# Redesigning a nanobody against an Acidaminococcus HIT domain-containing protein

The target, a HIT domain-containing protein from Acidaminococcus: MYCLFCRFVNRELPCRIVYETDQVLAYQDWNQWAELHIIVFPKAHIGLKDKGTAAYQQAVDAMEAAVPEIEKSCGMAKVFQVIRCEREPHITQNLDHFHYHILGSSDPEAQPPTDL

The starting binder, a 125-residue nanobody: QVQLQESGGGLVQAGGSLRLSCTTSGFTDNTGIISWFRQAPGEEREFVGAISILEGITDYADSVEGRFTISRDNAKNTFYLQMNSLKTEDTAVYYCARKRIGRPHRYRPESYDVWGQGTQVTVSS

This is the structural model for those sequences.
């Protein structure tokens, strides 16, 4: 499998994990758009083909439940944006793996970057 | 203060190899991207390749793909550019740089906030 997120789940590559349950993994992205740039994704490989299935809805529910826990665990005192993605071109490959971007700052008074 | 220093430049014959080093200091965590750029006289700085500090994920310009390799030491404070099958077109000052926080266009020099002083690589025919 050429999915970067599945490689993180399988510990084939290191990443800076900030939150993890049986269902989801979240890490601090290296190409930061903001001070805190967290990618969260289901551990199961959920892609476009899974839309409308029970597995897809279970992944959505787990991800939505994880967002506030992720904000707490990484000290995100200010949330700028949560972007919900089904597929995203990535630095090294095109990923078909459901994920969110959670963007924010540890400073409760921070303003979003102008290029966000 | 975050600082970068390149070393290892020199004169090499075409077809030869050279390894550059980028030593970092003042980094507070292991998040981010270190990139190599080069600049020939009268030219703009050109992206060569990048590595994510913790993950070790690399990306390369088309002109160097398959010939250049970026790696890092175990402590993740020194980054290497291994240059093989060198061509005269590779002659330039080589810089390492750290990508700034923000959503700028991918590998343009404006996306980088810390630069080394550069090291000269000269490839003779």
């Amino acid at each position: 499998m050429y999915c970067l997120f599945c490689r993180f789940v399988n510990r084939e590559l290191p990443c800076r994990i900030v939150y993890e349950t049986d269902q989801v993994l979240a890490y601090q992205d290296w190409n930061q758009w903001a001070e805190l740039h967290i990618i969260v994704f289901p551990k199961a490989h959920i892609g476009l083909k899974d839309k409308g299935t029970a597995a897809y809805q279970q992944a959505v529910d787990a991800m939505e439940a994880a967002v506030p826990e992720i904000e707490k665990s990484c000290g995100m005192a200010k949330v700028f944006q949560v972007i919900r993605c089904e597929r995203e071109p990535h630095i090294t490959q095109n990923l078909d793996h459901f994920h969110y971007h959670i963007l924010g700052s540890s400073d409760p008074e921070a303003q979003p970057p102008t290029d966000l | 203060q975050v600082q970068l220093q390149e070393s290892g430049g020199g004169l090499v014959q075409a077809g030869g190899s050279l390894r550059l080093s980028c030593t970092t200091s003042g980094f507070t965590d292991n998040t981010g991207i270190i990139s190599w750029f080069r600049q020939a006289p009268g030219e703009e700085r050109e992206f060569v390749g990048a590595i994510s500090i913790l993950e070790g994920i690399t990306d390369y310009a088309d002109s160097v793909e398959g010939r250049f390799t970026i790696s890092r030491d175990n402590a993740k404070n020194t980054f290497y550019l291994q240059m093989n099958s060198l061509k005269t077109e590779d002659t330039a000052v080589y810089y390492c740089a750290r990508k700034r926080i923000g959503r700028p266009h991918r590998y343009r020099p404006e996306s980088y906030d810390v630069w080394g002083q550069g090291t000269q690589v000269t490839v003779s025919s």

The site is mostly loops, including target Leu13 to Arg16, Asp29 to Glu35, Pro113 and Asp115, along with Phe8 on a helix and Gln28 on a strand. Numbering is sequential along each chain and follows no antibody scheme. Every structure and binding effect here is computed rather than measured.

## Thr31Ser and Ser52Arg

Are Thr31Ser and Ser52Arg likely to make the binder stickier toward the target?

Prediction: No, likely far less sticky.

In the starting binder, Thr31 in CDR1 grazes target Arg16 and Gln32, while Ser52 in CDR2 rests against target Trp30. The mutant cannot be placed reliably, perhaps because arginine needs more room than serine.

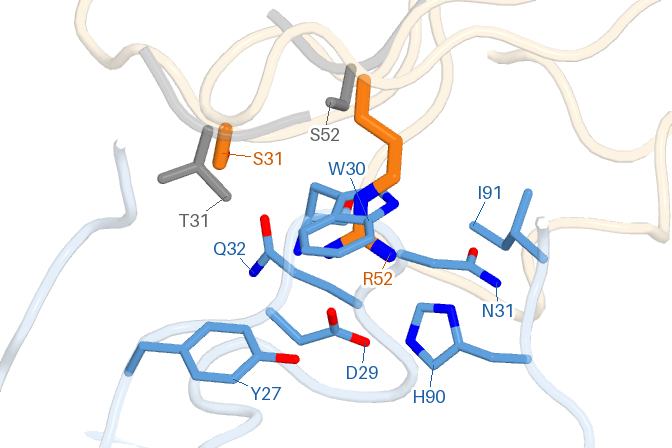
Ser52Arg and Thr31Ser overlaid on the earlier pose near target Trp30 and Gln32, with old side chains gray, new ones orange and target residues blue. Dashes in these pictures mark polar contacts in a single prediction; the text goes by what most predictions agree on, which may be fewer bonds.

## Gly102Leu and Arg106Leu

Is Gly102Leu with Arg106Leu an upgrade for binding?

Prediction: No, it's a large downgrade.

In CDR3, Gly102 hydrogen-bonds backbone to backbone with target Gln32, and Arg106 bonds to the backbone of target Ile91. No dependable complex emerges with the leucines, one of which may crowd that close backbone pairing.

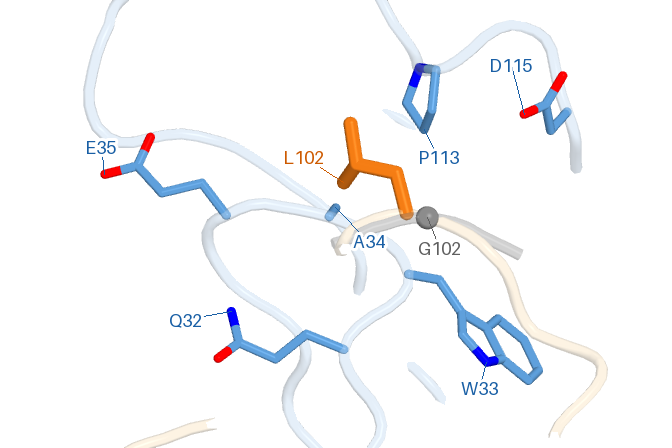
Gly102Leu beside target Gln32 to Glu35.

## Asp29Tyr, Glu55Asp and Arg106Tyr

So if I introduce Asp29Tyr, Glu55Asp and Arg106Tyr, does binding go down?

Prediction: Yes, it drops sharply.

Binder Asp29 has no lasting contact, but Glu55 leans on target Trp30 and Arg106 bonds to target Ile91. The mutant's position is uncertain, and no single change can be blamed.

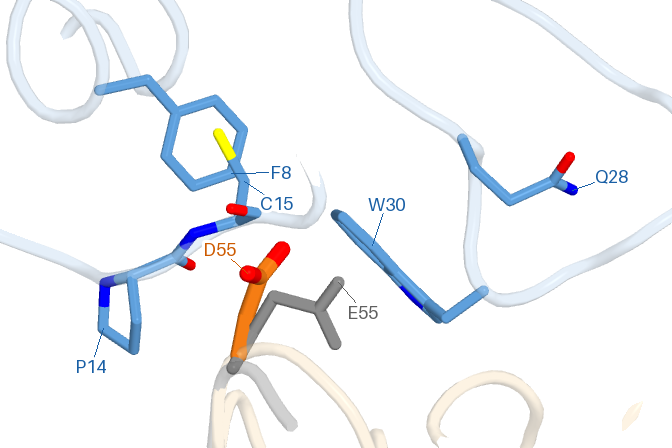
Glu55Asp overlaid on the earlier pose near target Pro14 and Trp30.

## Leu54Glu and Arg106Tyr

Would ordering Leu54Glu with Arg106Tyr give me a better binder than I have now?

Prediction: Yes, a better binder.

CDR2 position 54 loses its packing against target Arg16, and Tyr106 trades the hydrogen bond for a light touch on target Asn31 and Thr92. The benefit may be indirect: binder Arg103 leaves target Trp33 and gains a salt bridge to Asp115, while binder Glu55 and Lys99 add packing against target Pro14 and Asn31, respectively. Both changes carry forward.

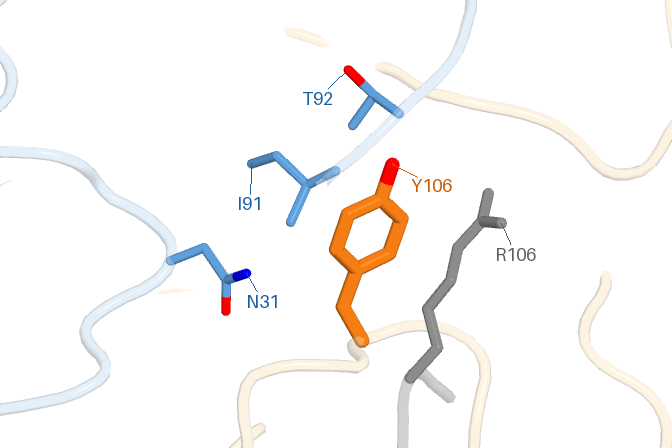
Arg106Tyr beside target Asn31, Ile91 and Thr92.

## Thr31Glu and Ser52Asp

Is the Thr31Glu, Ser52Asp mutant a poorer binder than the best design so far?

Prediction: Yes, a much poorer binder.

The light contacts of binder Thr31 and the packing of Ser52 give way to an unresolved interface. Burying aspartate's charge against target Trp30 may be costly.

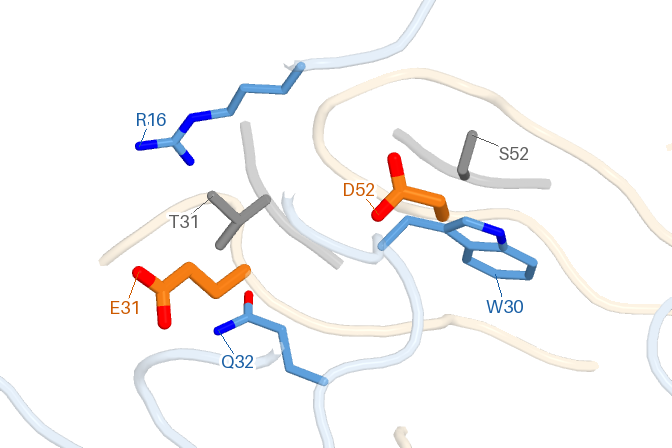
Ser52Asp and Thr31Glu near target Arg16, Trp30 and Gln32.

## Ile33Leu and Ile57Tyr

True or false: Ile33Leu with Ile57Tyr would boost affinity.

Prediction: False; affinity stays about level.

Leu33 in CDR1 meets target Trp30 and Asn31, as isoleucine does. Tyr57 in CDR2 keeps target Phe8 and Trp30, adds Leu13 and Pro14, and hydrogen-bonds to the Pro14 backbone. Binder Glu55 loses its own contact with that proline, possibly cancelling the gain. The pair is set aside.

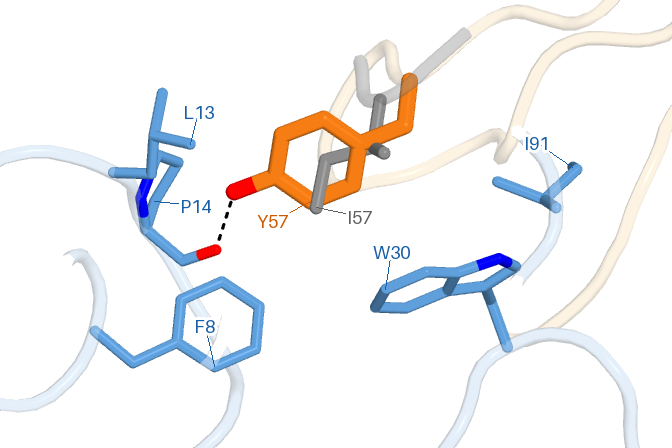
Ile57Tyr among target Phe8, Leu13, Pro14 and Trp30.

## Ile33Leu and Asp59His

Are Ile33Leu and Asp59His likely to make the binder stickier?

Prediction: No, likely much less sticky.

No convincing fit appears. Leu33 is tolerated in the previous mutant, so suspicion falls on His59 in CDR2, although the original aspartate only brushes target Gln93, too little to explain the loss.

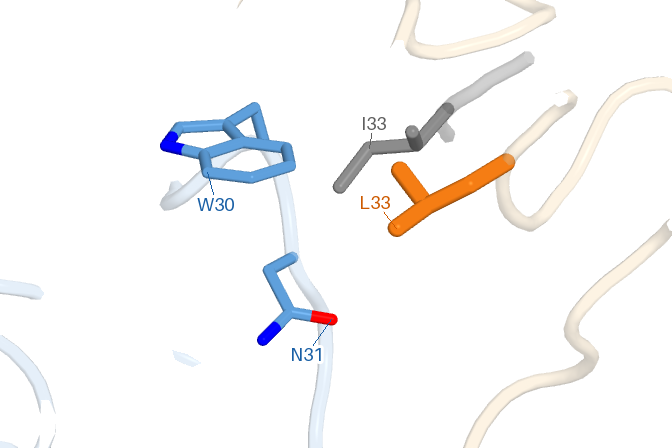
Ile33Leu beside target Trp30 and Asn31.

## Gly32Tyr and Pro104Tyr

Is Gly32Tyr with Pro104Tyr an upgrade over the best design so far?

Prediction: No, it's a steep downgrade.

Binder Gly32 skims target Trp30 and Gln32. Pro104 in CDR3 lies against target Trp33 and Leu116, with a backbone hydrogen bond to target Asn31. The mutant finds no clear position, possibly because the new rings lack space.

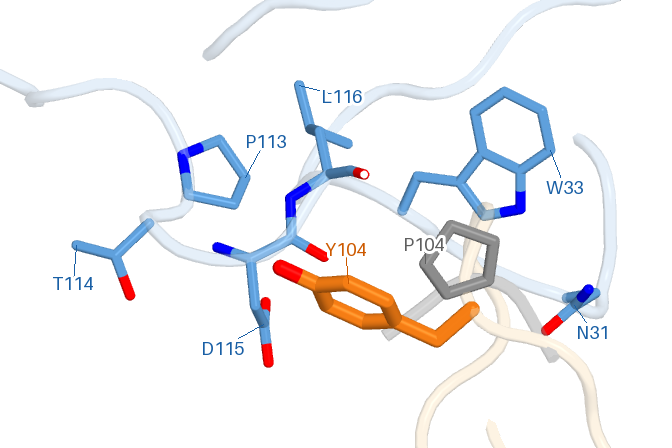
Pro104Tyr overlaid on the earlier pose near target Asn31, Trp33 and Leu116.

## Glu55Asp and Gly102Tyr

If I introduce Glu55Asp and Gly102Tyr, does binding go down?

Prediction: Yes, it drops a long way.

The complex becomes uncertain. The shorter aspartate may miss target Pro14 and Trp30, which Glu55 reaches, and tyrosine may disturb glycine's backbone pairing with target Gln32.

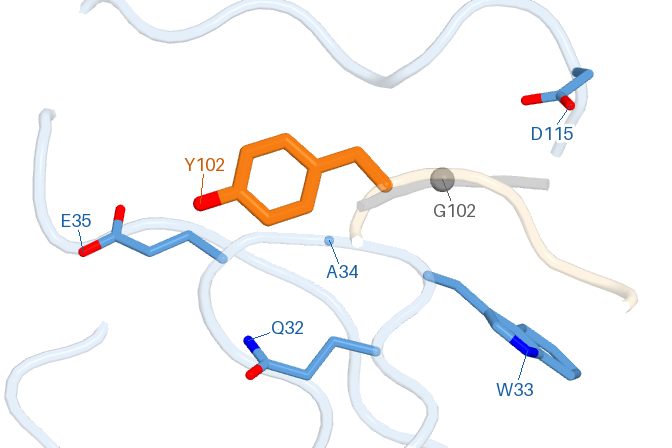
Gly102Tyr beside target Gln32 to Glu35.

## Glu54Asp and Glu55Val

Would ordering Glu54Asp with Glu55Val give me a better binder?

Prediction: No, a worse binder.

Position 54 goes from no steady contact to grazing target Arg16. Val55 keeps target Pro14 but loses Trp30, and this thinner packing may outweigh a new hydrogen bond from binder Lys99 to the target Gln32 backbone.

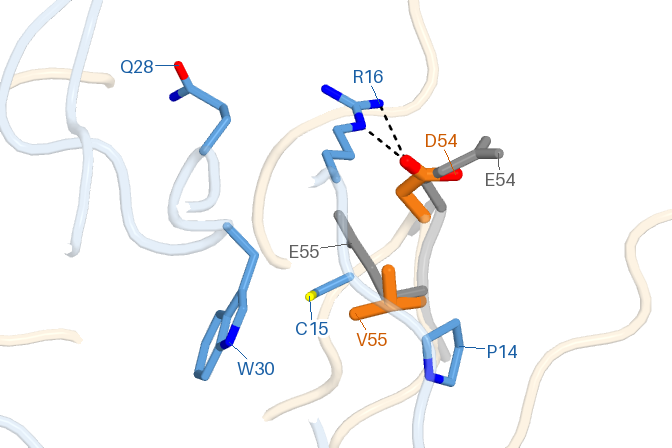
Glu55Val and Glu54Asp near target Pro14, Arg16 and Trp30.

## Ile57Val and Arg103Val

Is the Ile57Val, Arg103Val mutant a poorer binder than the best design so far?

Prediction: Yes, far poorer.

The mutant has no reliable placement. Valine offers target Phe8 and Trp30 less surface than Ile57 does, and cannot reproduce Arg103's salt bridge to target Asp115. Either change could be responsible.

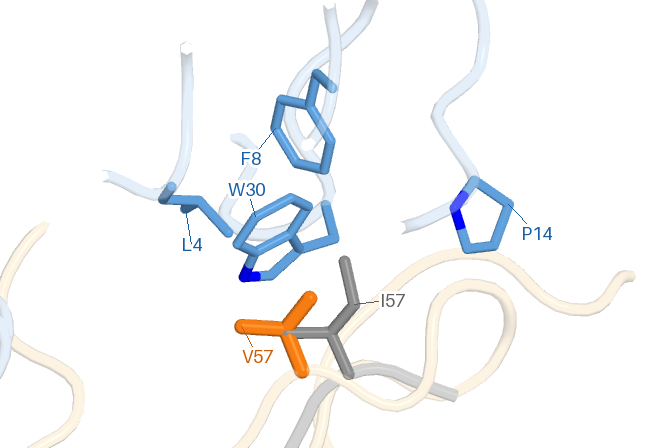
Ile57Val near target Phe8 and Trp30.

## Glu55Phe, Ile57Tyr and Asp59Asn

True or false: Glu55Phe, Ile57Tyr and Asp59Asn would boost affinity.

Prediction: True, affinity goes up.

Phe55 gives up target Trp30 and spreads across Pro14, Cys15 and Arg16. Tyr57 keeps target Phe8 and Trp30, adding Leu13 and a hydrogen bond to the Pro14 backbone. Asn59 merely brushes target Thr92.

Binder Glu54 gains a salt bridge to target Arg16, while binder Arg100 loses one to target Asp115. The rings plausibly suit this largely nonpolar patch, though no change is isolated. All three carry forward.

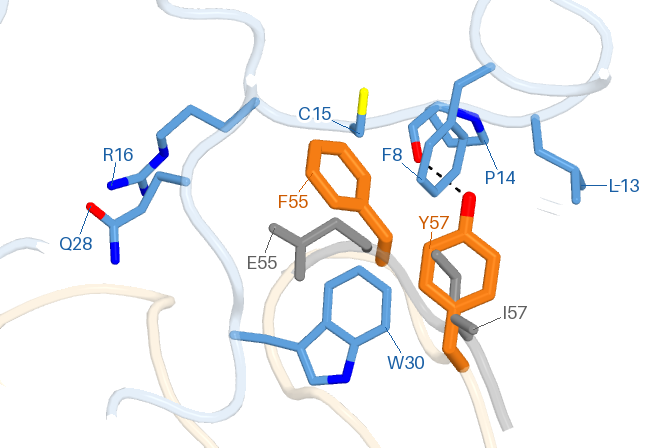
Ile57Tyr and Glu55Phe beside target Phe8, Leu13 to Arg16, and Trp30.

## Ile33Leu and Arg103Ser

Are Ile33Leu and Arg103Ser likely to make the binder stickier?

Prediction: Yes, likely stickier.

Leu33 preserves the contacts with target Trp30 and Asn31. Ser103 makes a backbone hydrogen bond to target Asp115, and the salt bridge passes to binder Arg100. Binder Ile101 also reaches target Glu35, so CDR3 may settle more comfortably. Both changes are kept.

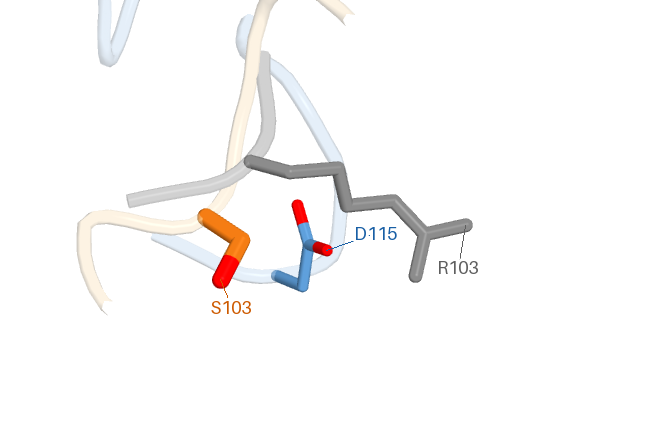
Arg103Ser beside target Asp115.

## Gly32Ile and Arg100Glu

Is Gly32Ile with Arg100Glu an upgrade for binding?

Prediction: No, it's a major downgrade.

Reversing the charge at position 100 removes the salt bridge to target Asp115. Ile32 presses against target Asn31 and Gln32, but binder Leu33 and Lys99 lose their packing, suggesting that the added bulk displaces them.

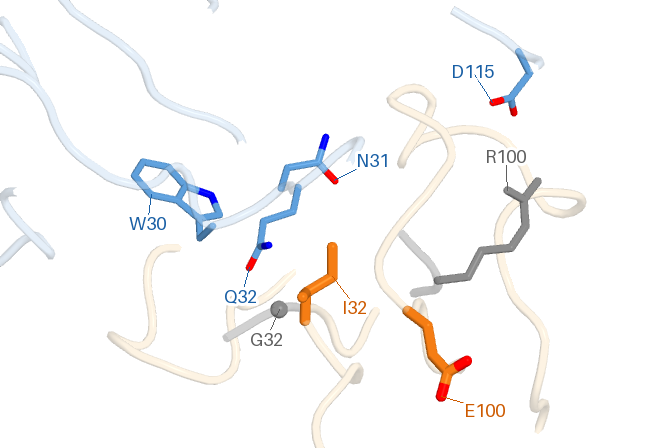
Gly32Ile and Arg100Glu near target Asn31, Gln32 and Asp115.

## Phe55Leu, Tyr57Leu and Pro104Ser

So if I introduce Phe55Leu, Tyr57Leu and Pro104Ser, does binding go down?

Prediction: Yes, it drops steeply.

No trustworthy complex emerges. The leucines lack the flat rings and the hydroxyl available around target Pro14, while serine gives up proline's rigidity beside target Trp33. Any of these could matter.

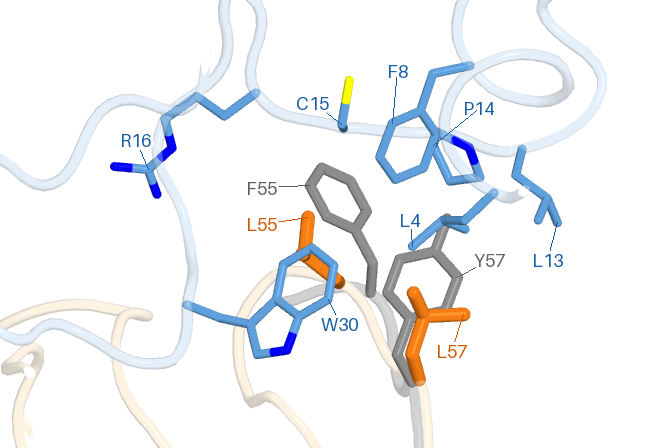
Phe55Leu and Tyr57Leu overlaid on the earlier pose near target Phe8, Pro14 and Trp30.

## Ser52Phe, Phe55Tyr and Gly102Met

Would ordering Ser52Phe, Phe55Tyr and Gly102Met give me a better binder?

Prediction: No, a much worse one.

The interface is unresolved. Tyr55 adds only a hydroxyl, so crowding seems likelier where the small binder residues Ser52 and Gly102 meet target Trp30 and Gln32.

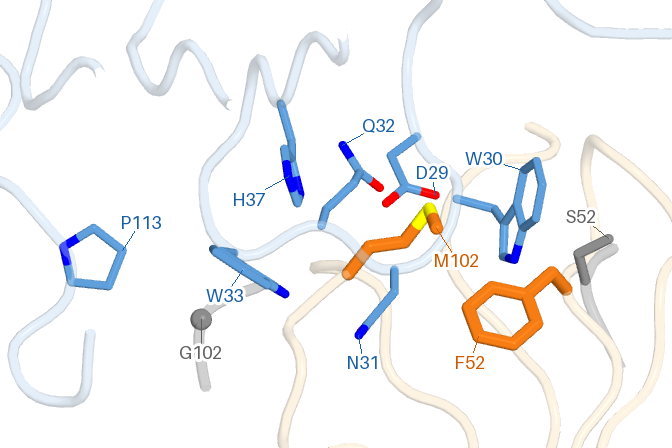
Gly102Met and Ser52Phe overlaid on the earlier pose near target Trp30 to Trp33.

## Tyr57Ile and Pro104Val

Is the Tyr57Ile, Pro104Val mutant a poorer binder than the best design so far?

Prediction: Yes, a poorer binder.

Ile57 loses target Leu13 and the Pro14 hydrogen bond, and binder Leu33 loses its packing. Val104 keeps proline's contacts and adds target Asp115, apparently without making up the difference.

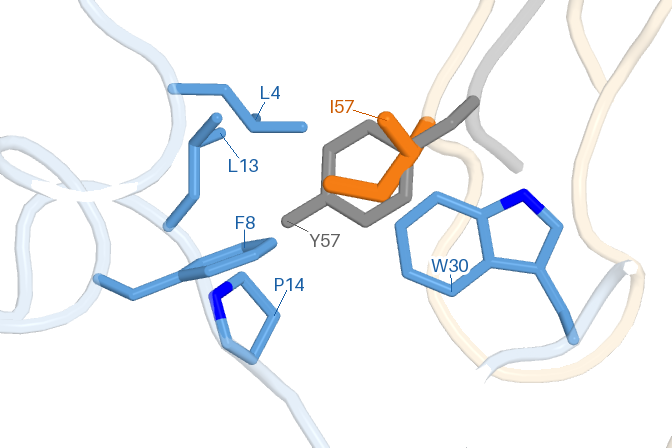
Tyr57Ile among target Phe8, Leu13, Pro14 and Trp30.

## Phe55Tyr and Tyr57Asn

True or false: Phe55Tyr with Tyr57Asn would boost affinity.

Prediction: False; affinity falls sharply.

Tyr55 covers the same residues as phenylalanine, whereas Asn57 retains only target Trp30, losing Phe8, Leu13 and the Pro14 bond. That makes position 57 the likelier cause.

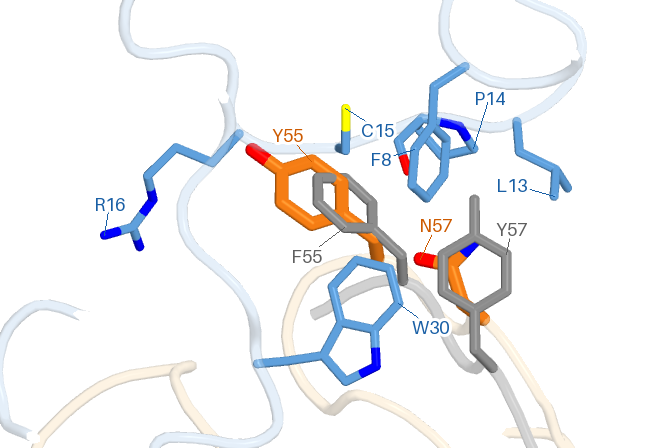
Tyr57Asn and Phe55Tyr beside target Phe8, Leu13 to Arg16, and Trp30.

## What this target wants

The best design overall carries Ile33Leu, Leu54Glu, Glu55Phe, Ile57Tyr, Asp59Asn, Arg103Ser and Arg106Tyr. It is predicted to bind far better than the start, with a confidently modelled interface.

Its sequence: QVQLQESGGGLVQAGGSLRLSCTTSGFTDNTGLISWFRQAPGEEREFVGAISIEFGYTNYADSVEGRFTISRDNAKNTFYLQMNSLKTEDTAVYYCARKRIGSPHYYRPESYDVWGQGTQVTVSS

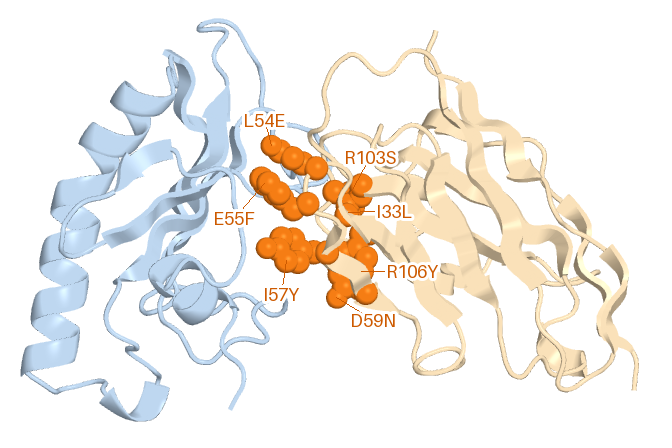
The final complex, with the target pale blue, the binder pale orange and changed side chains as orange spheres.

In CDR2, the predictions favor an aromatic pair: Phe55 across target Pro14 to Arg16, and Tyr57 against target Phe8, Leu13 and Trp30, bonding to the Pro14 backbone. Binder Glu54 complements target Arg16, while the binder's small Ser52 and aliphatic Leu33 meet target Trp30.

In CDR3, they favor a positive Arg100 opposite target Asp115, Lys99 bonding to target Asn31 and Gln32, and a nonpolar Ile101 against target Gln32, Ala34 and Glu35. Binder Gly102, Ser103 and Pro104 supply backbone hydrogen bonds.

The predictions disfavor bulk at binder positions 32 and 102, large or charged residues at 52, an acid at 100, and removing the ring at 57. Because every mutant combines changes, each of these preferences remains an inference.